Target, an isochorismatase-like domain-containing protein: MTALLLIDIQEGLDDHPYYGGQRNNPNAEDKAAALLAHFRKKGLPVYHVQHSSNNPDSPLHPSKPGFAIKSLVRPEEGEPHYVKHENSAFVGTSLESDLKKAGINKLVICGLTTEHCVSTSTRMAANLGFTVSLAADATAAFAKKNGTTNYPAQMVHDIVLACLRDEFATVLETDKILATL

Starting design, a 72-residue minibinder: DAAVARSAEEMERRYRRFFRADEELLELQERLERSGGGDPSLERQVKRARRREFREFLALQDAAERLLRAQR

Modelled complex:
Amino acid sequence: MTALLLIDIQEGLDDHPYYGGQRNNPNAEDKAAALLAHFRKKGLPVYHVQHSSNNPDSPLHPSKPGFAIKSLVRPEEGEPHYVKHENSAFVGTSLESDLKKAGINKLVICGLTTEHCVSTSTRMAANLGFTVSLAADATAAFAKKNGTTNYPAQMVHDIVLACLRDEFATVLETDKILATL
Amino acid sequence: DAAVARSAEEMERRYRRFFRADEELLELQERLERSGGGDPSLERQVKRARRREFREFLALQDAAERLLRAQR
């Protein structure tokens, strides 16, 4: 059985300066909302993940309004949700156990960011035995610097997806996923 | 600003309640897993804890929205 996993689609990710200044895929949240609406319509299971930062300066610290999950993907009663403190959605949560008990062995992953929580959770899900489809246009990356070298968000996104493709996940666009489920 | 300060205090109170409810849920889930599953009393406790945690989650979401509005 296939489930949707939404990772860290929170108000605080709109603080672009905090996360690197420049982001790709401005419609990633809308694509995640489209996946959510489809899974709900089909009666397919949905799992929500919310990041809680231990850094009080982070927009995702639970004392900050950025901690809130965005309303366009607001969880409904009966849809499990998890608070995590690490990049992986599986660390310090009951997510793996709950998925296995529900008979779920396939995941569609979307959310933020491509290079951190999405990548880490995708890699870990594959290592735990789940078959992963990653919705490439329903995730987004931020620009990075390494010394004097700048990496635009789209480059970061593309490289991370290249590392995940066919090793940890099938990488697809949202429309292809919607057509097959 | 008194409205911002009031909303920030409520936000802080709500996140502590939510975090406590989430910790209680995780503890019960771990106990159920260690028991091998299928303990009806423990399963009922997990179900109640999930409902409590979800109610606190909604309250936290509402408090965050109020604080965002107050800051505008």
């Amino acid at each position: 059985m296939t489930a949707l996993l939404l990772i860290d689609i929170q108000e605080g990710l709109d603080d672009h300066p905090y996360y690197g200044g420049q982001r790709n895929n401005p419609n990633a949240e809308d694509k995640a909302a489209a996946l959510l609406a489809h899974f709900r319509k089909k009666g397919l299971p949905v799992y929500h993940v919310q990041h809680s930062s231990n850094n009080p300066d982070s927009p995702l610290h639970p004392s900050k309004p950025g901690f809130a999950i965005k309303s366009l993907v607001r969880p409904e009663e009966g849809e499990p949700h998890y608070v995590k403190h690490e990049n992986s959605a599986f660390v310090g949560t009951s997510l793996e156990s709950d998925l296995k008990k529900a008979g779920i062995n396939k995941l569609v992953i979307c959310g933020l960011t491509t290079e951190h929580c999405v990548s880490t959770s995708t890699r870990m899900a594959a290592n735990l035995g789940f078959t992963v489809s990653l919705a490439a246009d329903a995730t987004a990356a931020f620009a990075k610097k390494n010394g004097t070298t700048n990496y635009p968000a789209q480059m970061v996104h593309d490289i991370v997806l290249a590392c995940l493709r066919d090793e940890f996940a099938t990488v697809l666009e949202t429309d292809k996923i919607l057509a097959t489920l | 600003d008194a409205a911002v300060a009031r909303s920030a205090e409520e936000m802080e109170r709500r996140y502590r309640r939510f975090f406590r409810a989430d910790e209680e849920l995780l503890e019960l889930q771990e106990r159920l897993e260690r028991s091998g599953g299928g303990d009806p009393s423990l399963e009922r406790q997990v179900k109640r804890a999930r409902r409590r945690e979800f109610r606190e989650f909604l309250a936290l979401q509402d408090a965050a929205e109020r604080l965002l509005r107050a800051q505008r």

The site consisted mainly of target residues P62 to V83: loops flanking a short helical turn (P65 to F67), followed by the strand residues H81 and V83, with E11 and Q50 nearby. All structures and binding outcomes described here were predicted by computer, and none was measured.

The binder met this surface with two helices. On helix 1, M11 and Y15 lay against the target's P62 to K64 loop, and F18 reached target F67, H81 and V83. Helix 2 supplied most of the remaining interface, from F54 beside the target's P75 to E77 loop to L68 beside target E11 and P65. Each variant was built on and compared with the best design so far, called the template.

## Variant 1

The combination D22T, L26R, F57L and Q61S was flagged as a predicted loss of affinity. In the template, F57 on helix 2 rested against target I69, P75 and H81, and Q61 hydrogen-bonded to the backbone of target I69, whereas D22 and L26 on helix 1 made little or no contact. The variant could not be placed reliably on the target, so the helix 2 changes were only the likelier cause.

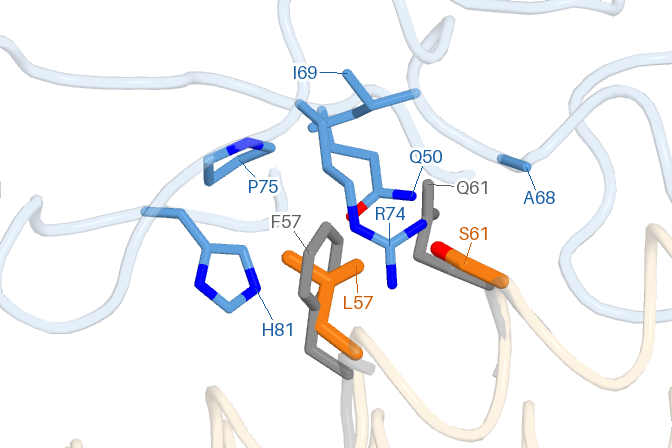
F57L and Q61S overlaid on the template's pose near target A68, I69, P75 and H81, with old side chains in gray, new ones in orange and target residues in blue. Dashes in these pictures mark polar contacts in a single prediction; the text goes by what most predictions agree on, which may be fewer bonds.

## Variant 2

By the model's reckoning, the variant with F54K and E65Y was a weaker binder than the template. On helix 2, F54 had covered target P75, E76 and E77, while E65 only grazed target R74. A lysine might in principle suit that acidic loop, but no dependable binding mode emerged, and the effects of the two changes could not be separated.

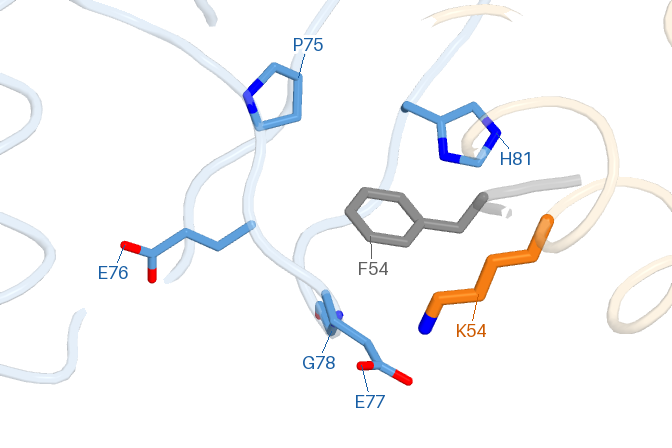
F54K beside target P75, E76 and E77.

## Variant 3

With L60Y in place, recognition of the target was predicted to improve. The leucine on helix 2 had contacted target F67. Tyrosine kept that contact, reached target A68 and hydrogen-bonded to the backbone of target P62 and K64. Its ring probably preserved the nonpolar packing while carrying a hydroxyl out to the loop's main chain. This variant became the template.

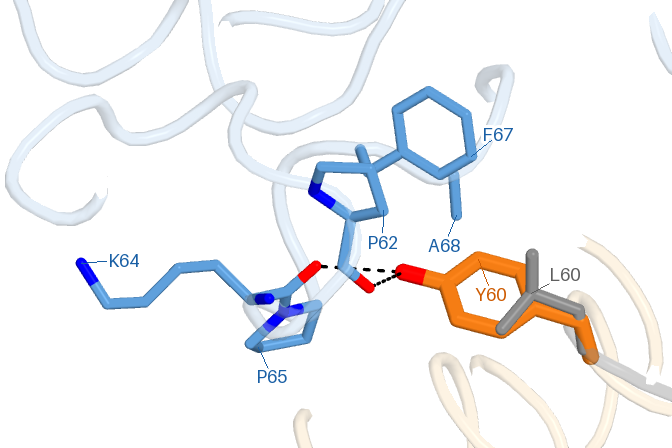
L60Y among target P62, K64, F67 and A68.

## Variant 4

Introducing Y60M, A64M, L68I and Q71M, all on helix 2, lowered predicted binding sharply. Methionine lacked the hydroxyl through which Y60 had bonded to the target backbone. The other changes surrounded target P65, which A64 and L68 had contacted and Q71 had only brushed. Lost hydrogen bonds and crowding at the proline were both plausible causes, but the modelled complex was too uncertain to distinguish them.

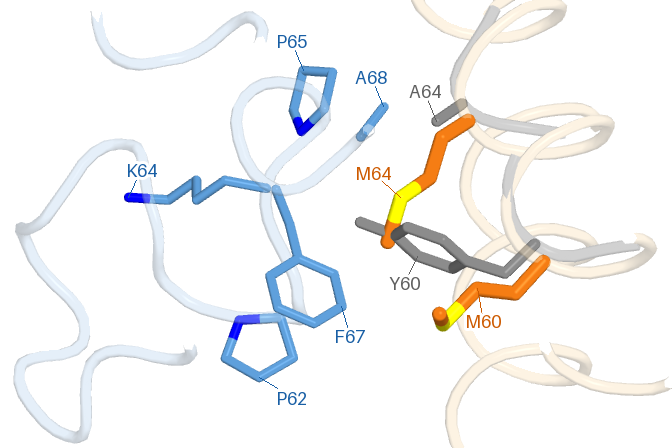
Y60M and A64M near target P62, K64, P65 and F67.

## Variant 5

For F57S with A64I, the prediction was greatly reduced binding. Serine removed the ring that had lain against target I69, P75 and H81, and isoleucine put a branched side chain where alanine had met target P65. The pair may have left a hollow at one site and overfilled the other, although no trustworthy structure was obtained.

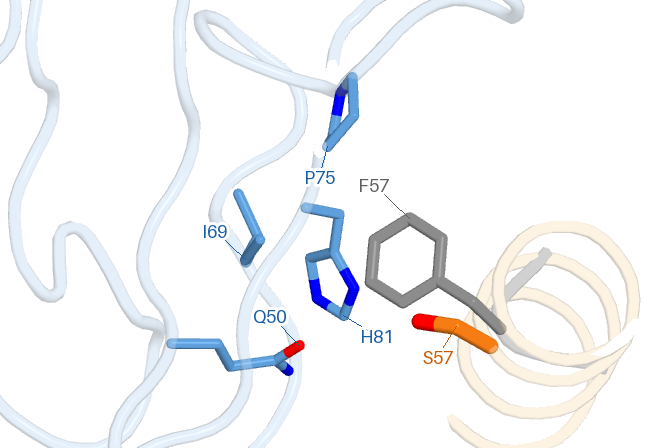
F57S facing target Q50, I69, P75 and H81.

## Variant 6

The set L26E, F54K, F57N and Q71I was computed to be strongly affinity-reducing. Binder L26 and Q71 had been marginal to the interface, whereas the rings of F54 and F57 both touched target P75. Exchanging those rings for polar side chains probably weakened the packing there, but the binder's placement was unresolved and no single change could be blamed.

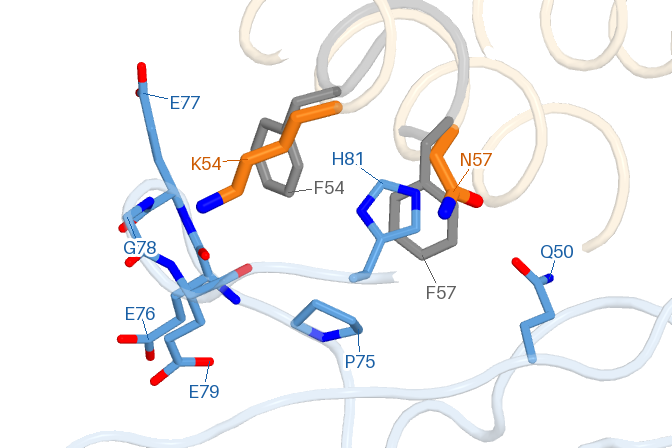
F57N and F54K overlaid on the template's pose near target Q50, P75, E77 and H81.

## Variant 7

The pair M11F and F18W was flagged as a predicted gain in affinity. Both helix 1 positions kept their partners: target S63, K64 and P65 for position 11, and target F67 and V83 for position 18. Larger aromatic side chains may have covered these surfaces more fully, though neither was tested alone.

Elsewhere, binder F57 gained contact with target Q50, and binder L58 with target R74. Hydrogen bonds from binder Q29 and E33 to target S94 and S97 disappeared, as did the salt bridge from binder R50 to target D98, suggesting that these outlying polar links were dispensable. Both changes were carried forward.

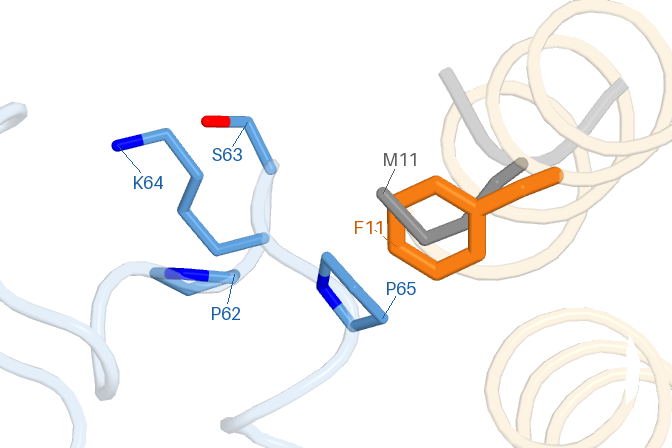
M11F against target S63, K64 and P65.

## Variant 8

The model judged the variant with F57W, L58V, Y60F and Q61N a far weaker binder than the template. These helix 2 changes were chemically conservative, yet the binder no longer settled into a credible position. Y60F removed the hydroxyl that had bonded to the backbone of target P62 and K64, while the others altered side chains facing target H81, R74 and I69. Their individual shares of the loss were unknown.

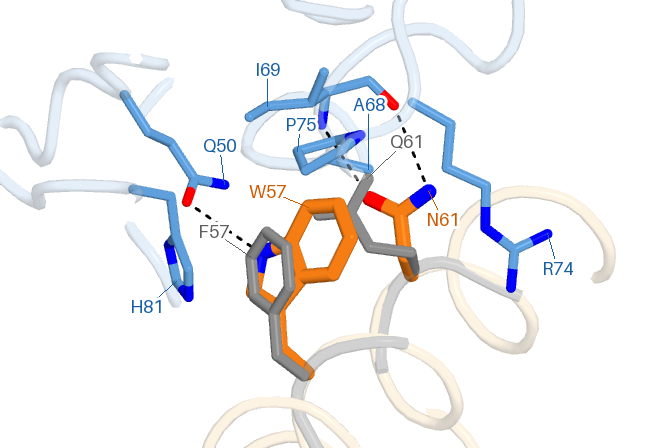
F57W and Q61N near target Q50, A68, I69 and H81.

## Variant 9

With F57W alone, recognition of the target was expected to deteriorate. Tryptophan retained the phenylalanine's contacts with target Q50, P75 and H81, added target I69 and formed a hydrogen bond to target Q50. However, binder F54 lost its contact with target P75. The bulkier ring may have disturbed the surrounding fit by more than its new interactions repaid.

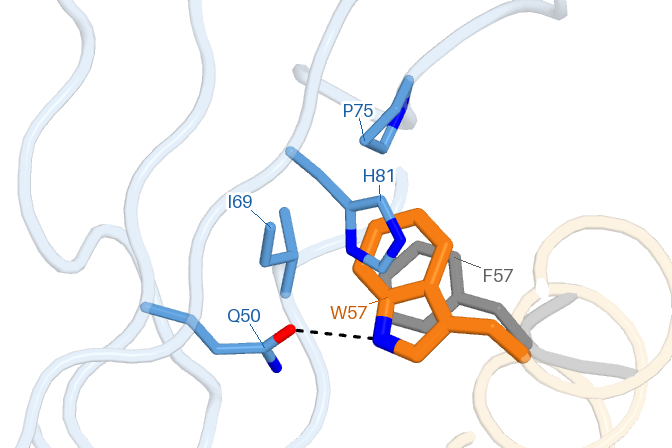
F57W among target Q50, I69, P75 and H81.

## Variant 10

Introducing A64V lowered modelled binding steeply. Alanine had sat directly against target P65, and with valine no reliable complex was found. Such a large response to a small addition suggested that helix 2 passed too close to the proline to admit a branched side chain. The earlier losses with A64M and A64I, each accompanied by other changes, were consistent with a tight space.

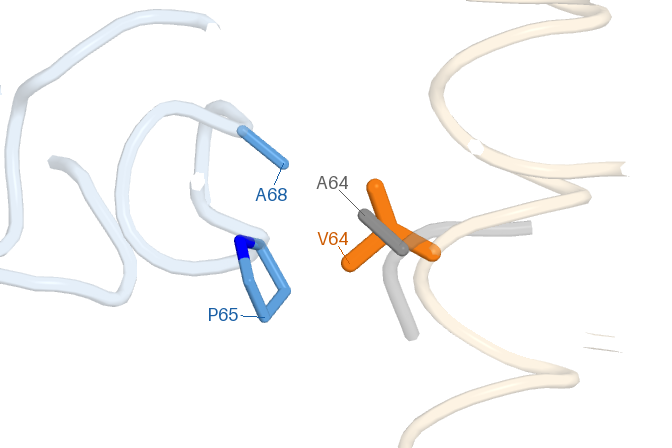
A64V next to target P65 and A68.

## Variant 11

The prediction for Y15W with Q61Y was much reduced binding. Y15 on helix 1 had leaned on target P62 and S63, and Q61 on helix 2 had fitted against target A68 and I69 while bonding to the latter's backbone. Both replacements added bulk, and a rigid tyrosine was unlikely to reproduce the amide's hydrogen bond. Without a dependable structure, this remained an inference.

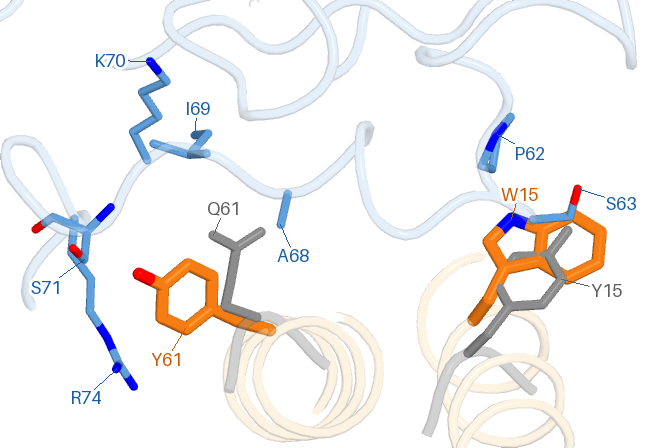
Q61Y and Y15W near target P62, S63, A68 and I69.

## Variant 12

On its own, F57L was classed by the model as affinity-reducing. Leucine kept contact with target H81 but no longer reached target Q50 or P75, and a new contact between binder Y60 and target A68 evidently did not compensate. Taken with F57W, this suggested that phenylalanine's size and flat shape suited the site better than either a smaller or a larger hydrophobic group.

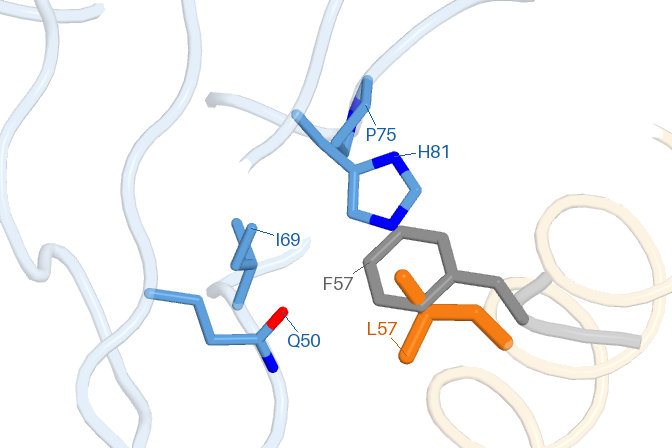
F57L facing target Q50, I69, P75 and H81.

## Variant 13

The combination Y15L, Q61N, A64G and E65L was flagged as a predicted gain in affinity. On helix 2, E65 had only skimmed target S71, whereas leucine settled against target E11, A68 and S71. N61 preserved the hydrogen bond to the backbone of target I69 with a shorter amide, and G64 kept only a faint contact with target P65.

On helix 1, L15 retained target P62 and S63, and F19 newly reached target P62. Binder F57 lost its contact with target P75. The added packing at position 65 offered one explanation for the gain, and the smaller side chains may also have eased the binder's approach. All four changes entered the template.

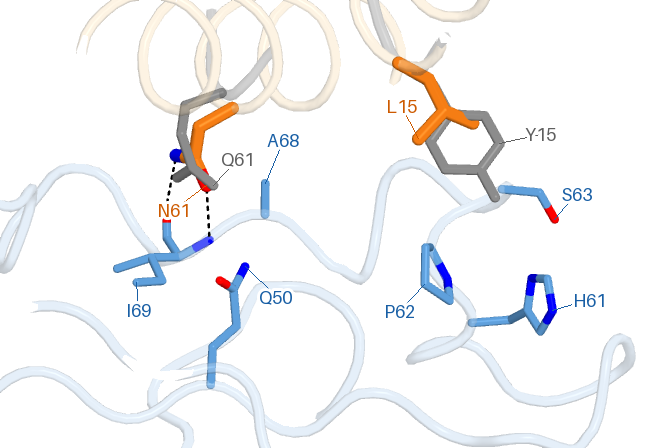
Q61N and Y15L near target P62, S63, A68 and I69.

## Variant 14

By the model's reckoning, the reversion L65E gave a weaker binder than the template. Glutamate formed a hydrogen bond to the backbone of target S71, but it gave up target A68 and brought a negative charge close to target E11. Repulsion and poorer nonpolar packing probably outweighed the new bond. This single change supported a contribution from L65 to the preceding gain.

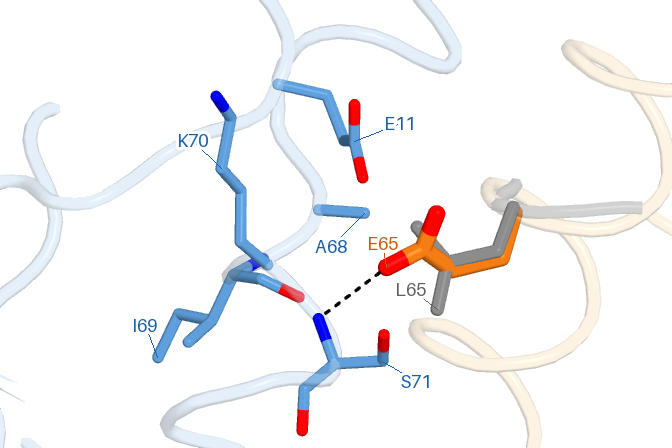
L65E beside target E11, A68 and S71.

## Variant 15

With F11Q, F57T, D62Y and L65W, recognition of the target was predicted to deteriorate severely. The changes removed the ring lying on target S63 to P65, the ring set among target Q50, I69 and H81, and the charge paired with target R74. They also enlarged the side chain beside target A68. Any of these could have mattered, and the model found no convincing arrangement of the complex.

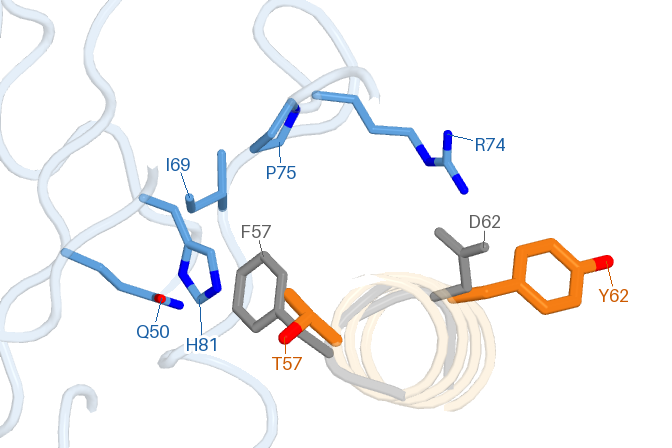
F57T and D62Y overlaid on the template's pose near target Q50, I69, R74 and H81.

## Variant 16

Introducing F54S left predicted binding essentially intact. Phenylalanine had spanned target P75 to E77, whereas serine made only glancing contact with target E77 and G78. Binder L58 picked up target E77, and binder F19 lost target P62. The ring at position 54 therefore seemed to add little in this template, or L58 made up for its absence. The template kept F54.

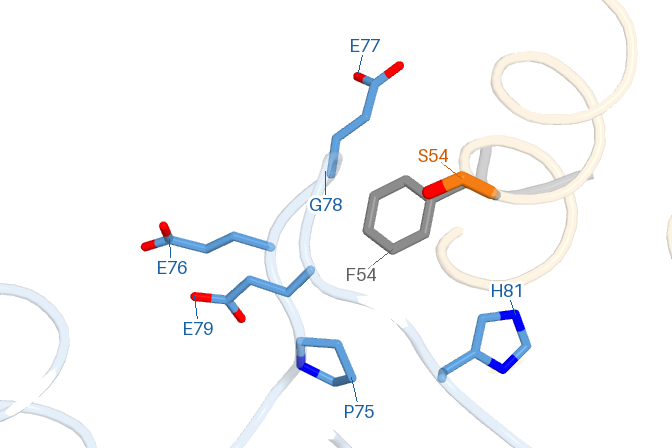
F54S alongside target P75, E76, E77 and G78.

## Variant 17

For Y60W, the prediction was a large reduction in binding. Tryptophan lay against target P62 and F67 but did not make the tyrosine's hydrogen bond to the backbone of target P62. On helix 1, W18 lost target F67 and F19 lost target P62. The larger ring thus appeared both to forfeit a polar anchor and to displace neighbouring side chains. The change was not retained.

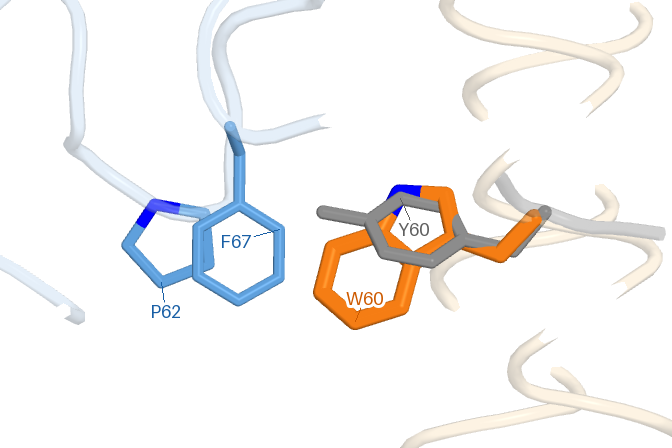
Y60W next to target P62 and F67.

## Final design and target preferences

The best design was variant 13: DAAVARSAEEFERRLRRWFRADEELLELQERLERSGGGDPSLERQVKRARRREFREFLAYNDAGLRLLRAQR

It carried M11F, Y15L, F18W, L60Y, Q61N, A64G and E65L. Its interface was modelled with confidence, and it was predicted to bind far better than the starting design.

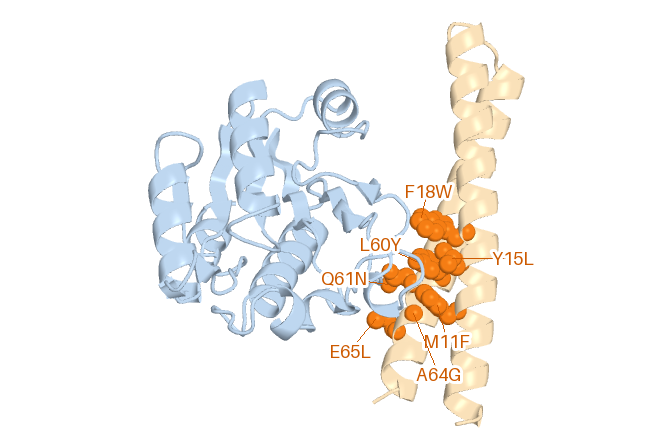
The final complex, with the target in pale blue, the binder in pale orange and side chains that differ from the start as orange spheres.

The predictions favored an interface centred on binder positions 57 to 65 of helix 2. Phenylalanine fared best at 57, among target Q50, I69 and H81, and tyrosine at 60, where it combined packing against target F67 with a hydrogen bond to the backbone of target P62. Every template had an amide at 61, glutamine or asparagine, bonded to the backbone of target I69, and alanine or glycine at 64, facing target P65. Leucine was preferred to glutamate at 65. Binder D62 remained paired with target R74, and binder L67 and L68 covered target P65, although their separate contributions were not tested.

On helix 1, the predictions favored F11 and W18 as a pair, over the target's S63 to P65 segment and its F67 and V83 patch, and accepted leucine at 15. The ring at binder position 54 and the outlying polar links appeared less important. The changes to avoid, by these predictions, were added bulk at 64, a negative charge at 65 beside target E11, a smaller side chain at 57, and tryptophan at either 57 or 60.